# Mutating a nanobody against a Kribbella phosphoribosyltransferase family protein

The target is a phosphoribosyltransferase family protein from Kribbella.

Target sequence: MLRALGPALAGLYDEVPTVVLGPVSRGSLVGALTAAAVGVGFVEMRRDAWPATDSDRWVMCTTGPDYRDRHVVFGFRRDLIQGGDRVLLVDDWVDTGATALAGRALVEACGARWIGAACIVDGLTEPRLRHELPVRALLDVRRL

Starting nanobody, numbered sequentially along the chain: EVQLVESGGGLVQAGGSLRLSCVASGITIDGKSMAWYRQPPGNERDWVATIIYDFLVYADSVKGRFTVSRDNAKNTLYLQMNSLEPEDTATYYCWDFRNKIWGQGTLVTVSS

All structures and effects on binding here are computed predictions, not measurements.

## F55L

In the binder's CDR2, F55 rests against the target's L101 and L129. Is F55L an upgrade over the starting design for binding?

Yes, it is predicted to be a large upgrade, and it becomes the running best. L55 keeps target L101 and reaches G97 and A98. Binder S33 and F97 gain contact with target R104, while binder V57 leaves A105. A branched side chain probably fits this hydrophobic surface better than a flat ring.

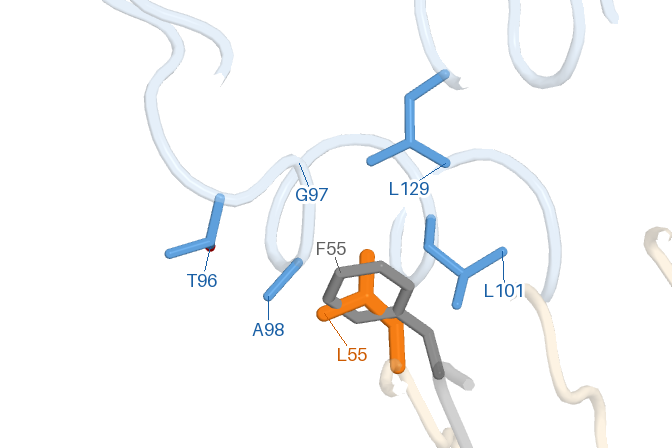
F55L beside target G97, A98, L101 and L129, with the old side chain gray, the new one orange and target residues blue. In every panel, a dashed line is a polar contact in that particular model; the discussion ignores those that don't recur across predictions.

## F97R and K100E

In CDR3, binder F97 lies against target R104 and E108, while binder K100 has no lasting contact. What do F97R and K100E do to complex formation?

Complex formation is predicted to be favoured, and both mutations join the running best. R97 forms a salt bridge with target E108 and packs against R104 despite their like charges. E100 makes no lasting contact either. The salt bridge is a plausible explanation, but this pair alone cannot assign the credit.

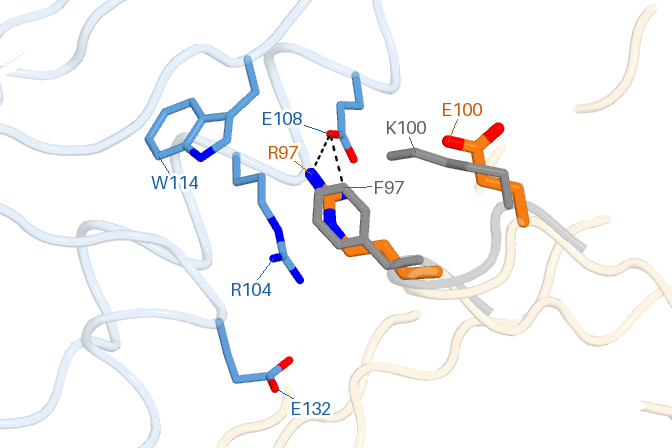
F97R and K100E, with target R104, E108, W114 and E132.

## Y53Q and V57S

In CDR2, binder Y53 touches target E126, R128 and L129, and binder V57 touches L101 and A102. You need a binder at least as good as the running best. Does the Y53Q/V57S variant clear that bar?

No, it is predicted to fall far short and is dropped. It cannot be placed reliably on the target. Both mutations put polar groups beside hydrophobic helix residues, which may cost packing, though either could be responsible.

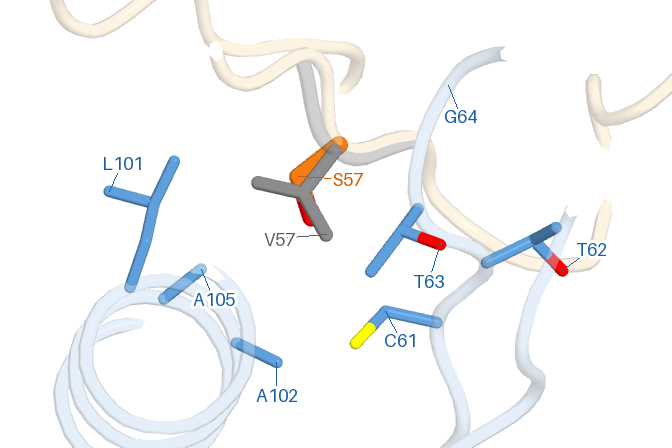
V57S laid onto the running best's pose, near target C61, L101, A102 and A105.

## L55G and R97Y

Binder L55 covers target G97, A98 and L101, while binder R97 pairs with E108 and leans on R104. With L55G and R97Y, would you expect a stronger or weaker binder?

Much weaker, by prediction, so neither is kept. No dependable binding pose emerges. Glycine removes the leucine's packing surface and tyrosine cannot form a salt bridge, so both changes may contribute.

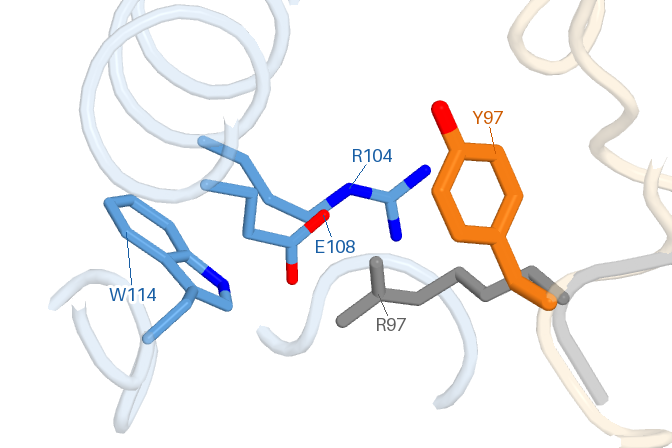
R97Y laid onto the running best's pose, near target R104, E108 and W114.

## R97S

Binder R97 both attracts target E108 and sits near the positive R104. Is R97S an upgrade over the running best?

No, it is a predicted downgrade, and R97 stays. S97 hydrogen-bonds to target R104 but loses E108. Binder S33 loses its own bond to R104, and binder K32 gains a salt bridge with target E132. Reaching E108 seems to matter more than relieving the like-charge repulsion.

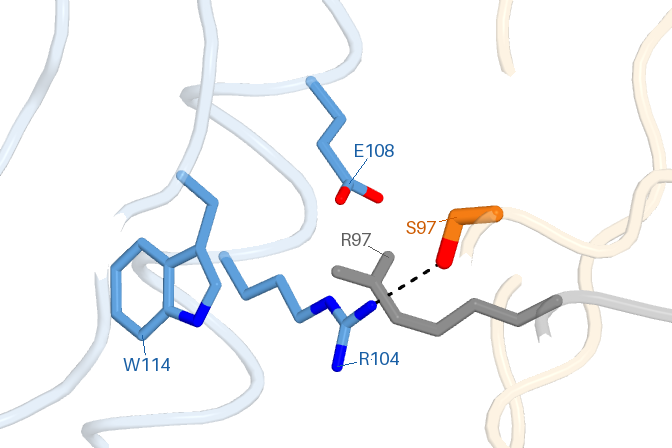
R97S, with target R104, E108 and W114.

## I52M and V57F

Binder I52, in CDR2, contacts target L101, L129 and E132, and binder V57 sits against L101 and A102. How do I52M and V57F affect complex formation?

It is predicted to be strongly disfavoured, and the pair is discarded. The model finds no convincing way to dock this variant. A phenyl ring may crowd the space valine fills, or flexible methionine may fit poorly, but the effects cannot be separated.

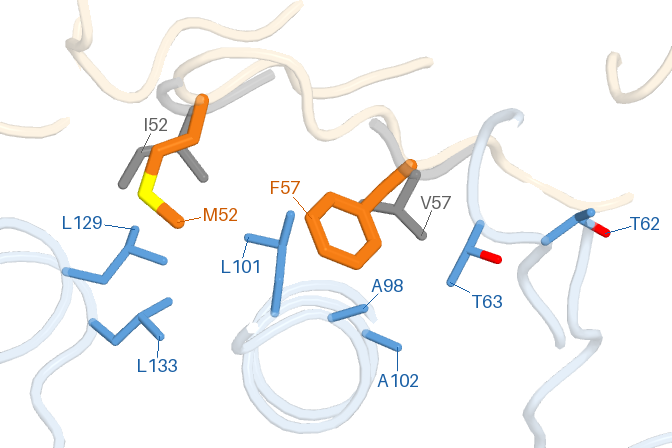
V57F and I52M laid onto the running best's pose, near target T62, L101, A102, L129 and L133.

## I52L and Y53L

Binder I52 spans target L101, L129 and E132, and its neighbour Y53 lies along E126, R128 and L129. Does the I52L/Y53L variant at least match the running best?

Yes, it is predicted to surpass it, and both leucines are carried forward. L52 keeps the isoleucine's partners and adds target L133, while L53 touches the same residues as the tyrosine. The leucines may mesh better with this helix, though neither can be credited alone.

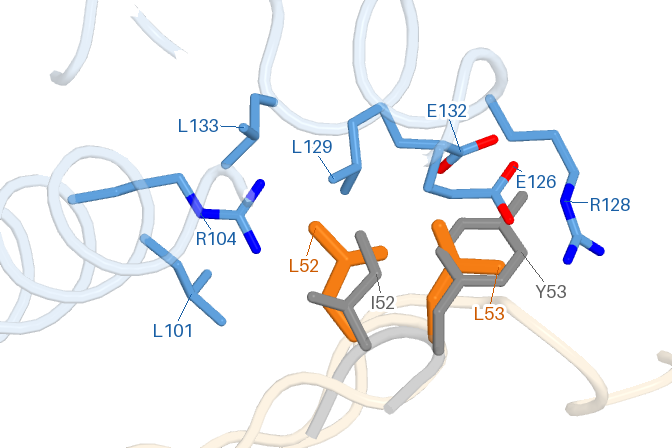
I52L and Y53L, with target L101, E126, R128, L129, E132 and L133.

## L52M and R97V

Binder L52 nestles against target L101, L129, E132 and L133, and binder R97 engages R104 and E108. Would L52M with R97V make a stronger or weaker binder?

The prediction is much weaker, so the running best stands. M52 keeps the same partners, but V97 only grazes target R104 and E108, and binder S33 loses its hydrogen bond to R104. The contacts point toward the short, nonpolar valine, without clearing methionine.

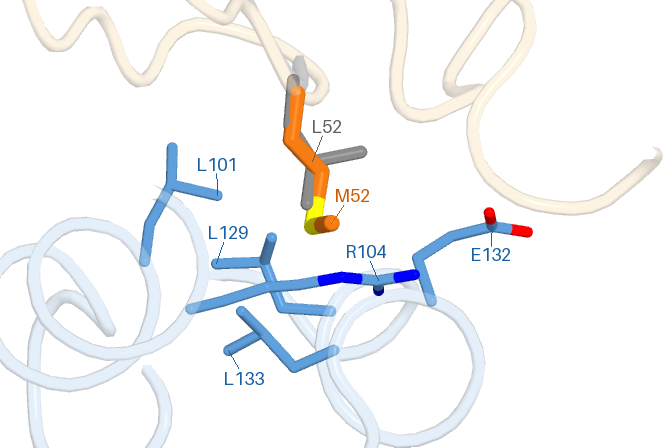
L52M, with target L101, R104, L129, E132 and L133.

## K32H and T50W

In the running best, K32 of CDR1 forms a salt bridge with target E132, while T50 of CDR2 just brushes target L101, R104 and A105. Are K32H and T50W an upgrade?

No, they are a predicted downgrade and are left behind. H32 has no persistent contact, and W50 packs against target A105. That packing may not repay the lost salt bridge, or the bulky ring may itself be a burden.

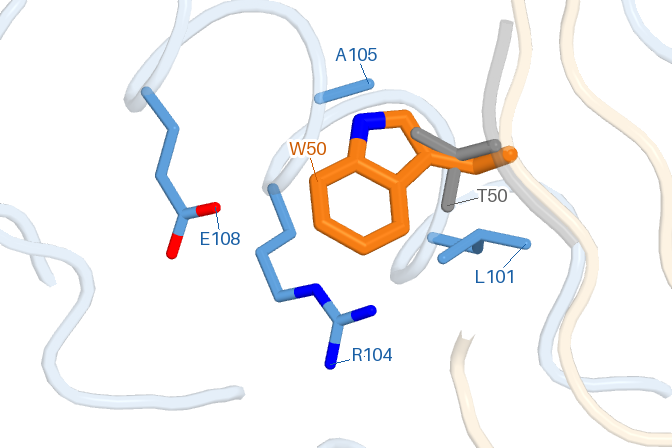
T50W, with target L101, R104, A105 and E108.

## L52N and Y58L

Binder L52 sits among target L101, L129, E132 and L133. Binder Y58, also in CDR2, makes a backbone hydrogen bond with target T62 and rests on G64. What do L52N and Y58L do to complex formation?

It is predicted to be heavily disfavoured, and neither is adopted. The variant's position on the target is left uncertain. Asparagine brings a polar amide among leucines, while L58 could keep the backbone bond but lacks the ring. Either might do the damage.

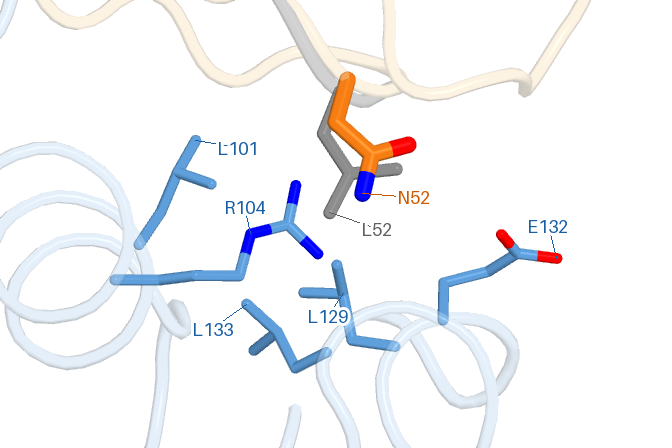
L52N laid onto the running best's pose, near target L101, R104, L129, E132 and L133.

## L52Q

Apart from E132, binder L52's target partners are leucines: L101, L129 and L133. Does L52Q clear the bar set by the running best?

No, it is predicted to fall short, so L52 remains. Q52 keeps target L101 and L129 and hydrogen-bonds to R104, but gives up E132 and L133. Binder L55 also loses the contact it has with L129 in the running best. The new bond probably fails to offset placing an amide in a hydrophobic patch.

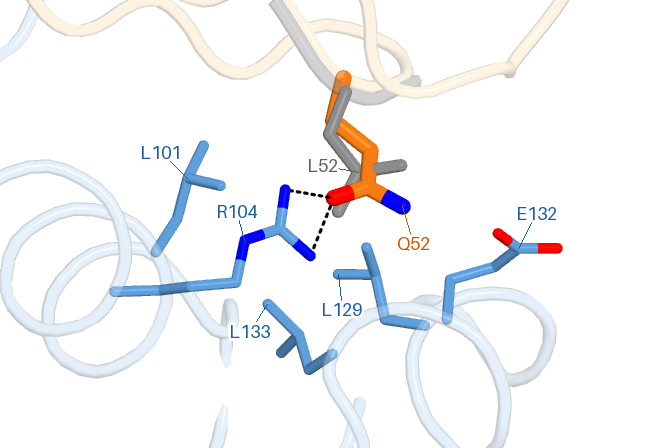
L52Q, with target L101, R104, L129, E132 and L133.

## L52A

Binder L52 reaches from target L101 across to L129, E132 and L133. Would you expect L52A to bind more strongly or more weakly?

Neither: predicted binding is comparable, and the running best keeps L52. A52 touches only target L101, and binder L55 loses A98, but binder S33 gains hydrogen bonds to E132, including through the backbone. These may compensate for the lost packing. The position seems to tolerate a small nonpolar group better than an amide.

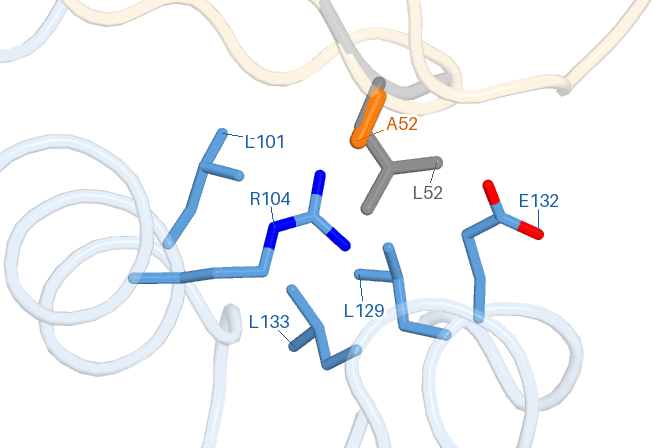
L52A, with target L101, R104, L129, E132 and L133.

## R97H

Binder R97 lies along target R104 and makes a salt bridge with E108. Is R97H an upgrade over the running best?

No, it is predicted to be a sideways move, and R97 is retained. H97 packs against both target residues and hydrogen-bonds to E108. This suggests that a polar bond to the glutamate can suffice without a full salt bridge.

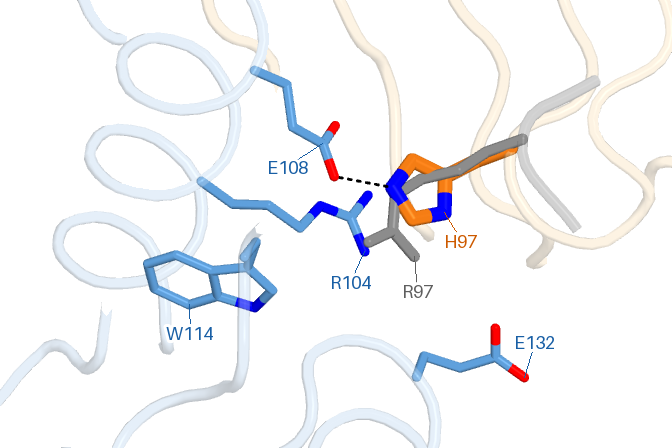
R97H, with target R104, E108, W114 and E132.

## R97F

R97F restores the starting residue where the binder's arginine meets target R104 and E108. What happens to complex formation?

It is predicted to be disfavoured, so the arginine stays. F97 still packs against both target residues but cannot hydrogen-bond to E108. Since histidine holds level and phenylalanine does not, that polar interaction is the likely difference. This also supports a role for F97R in the earlier gain alongside K100E.

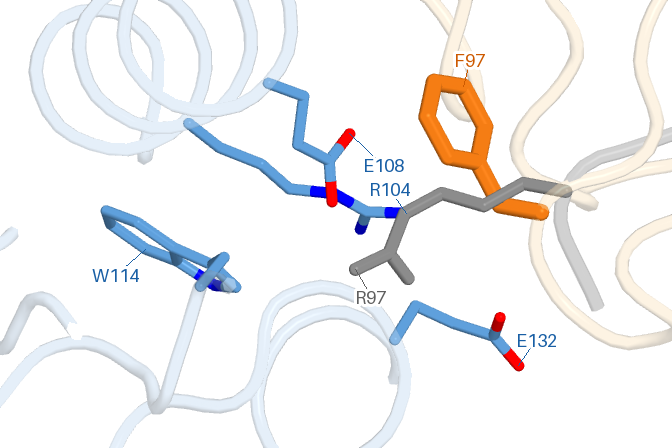
R97F, with target R104, E108, W114 and E132.

## L56V and A59L

In CDR2, binder L56 makes a backbone hydrogen bond with target G64, and binder A59 only skims M60 and C61. Does the L56V/A59L variant at least equal the running best?

Yes, it is predicted to match it, though it does not replace it. V56 keeps the backbone bond, and L59 remains peripheral. Binder V57 trades target C61 for T63, and binder D60 gains a hydrogen bond to T62. Neither mutated side chain appears to contribute much.

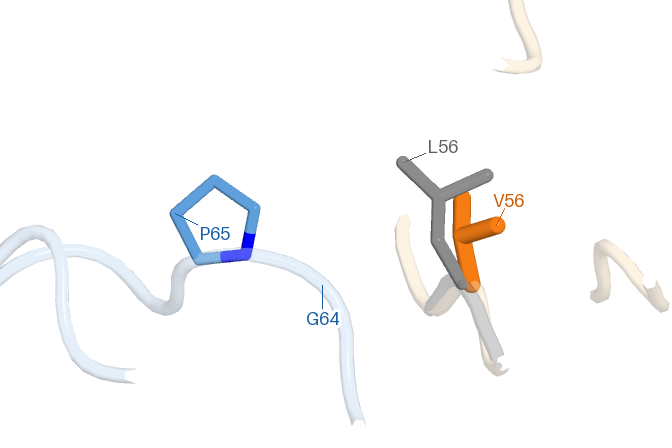
L56V, with target G64 and P65.

## What this target wants from a binder

The best design overall carries I52L, Y53L, F55L, F97R and K100E. It has a confidently modelled interface and is predicted to bind far better than the start.

Final sequence: EVQLVESGGGLVQAGGSLRLSCVASGITIDGKSMAWYRQPPGNERDWVATILLDLLVYADSVKGRFTVSRDNAKNTLYLQMNSLEPEDTATYYCWDRRNEIWGQGTLVTVSS

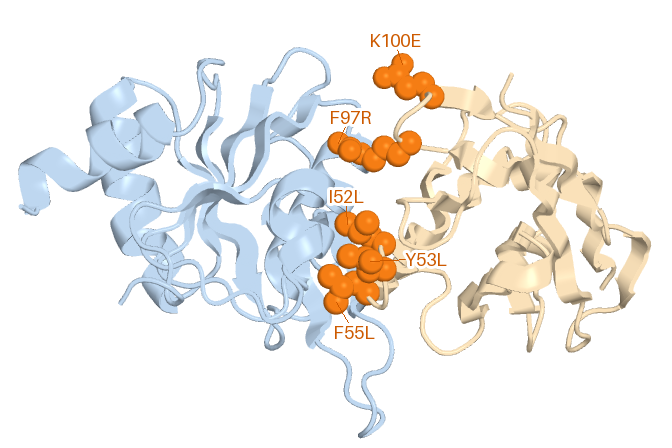
The final complex, with the target pale blue, the binder pale orange and side chains that differ from the start as orange spheres.

The predictions favour aliphatic CDR2 side chains against the target's helices around L101 and L129. Leucine at binder position 55 gives the clearest single gain. Leucines at 52 and 53 help as a pair, although alanine serves about as well at 52. Binder V57 is best left alone, since serine and phenylalanine each appear in a much poorer paired variant.

At binder position 97, the predictions favour a side chain that reaches target E108 and bonds to it, either arginine or histidine. Binder K32 and S33 add polar links to target E132 and R104. Binder residues 56, 58 and 60 make backbone hydrogen bonds with target G64, T62 and M60, and framework W47 covers target C61, A105 and A109. These contacts are worth preserving, although W47 and D60 are never varied.

The predictions argue against glutamine at binder position 52 and serine or phenylalanine at 97. Glycine at 55, methionine or asparagine at 52, valine or tyrosine at 97 and tryptophan at 50 are also suspect, but only on evidence from paired mutations.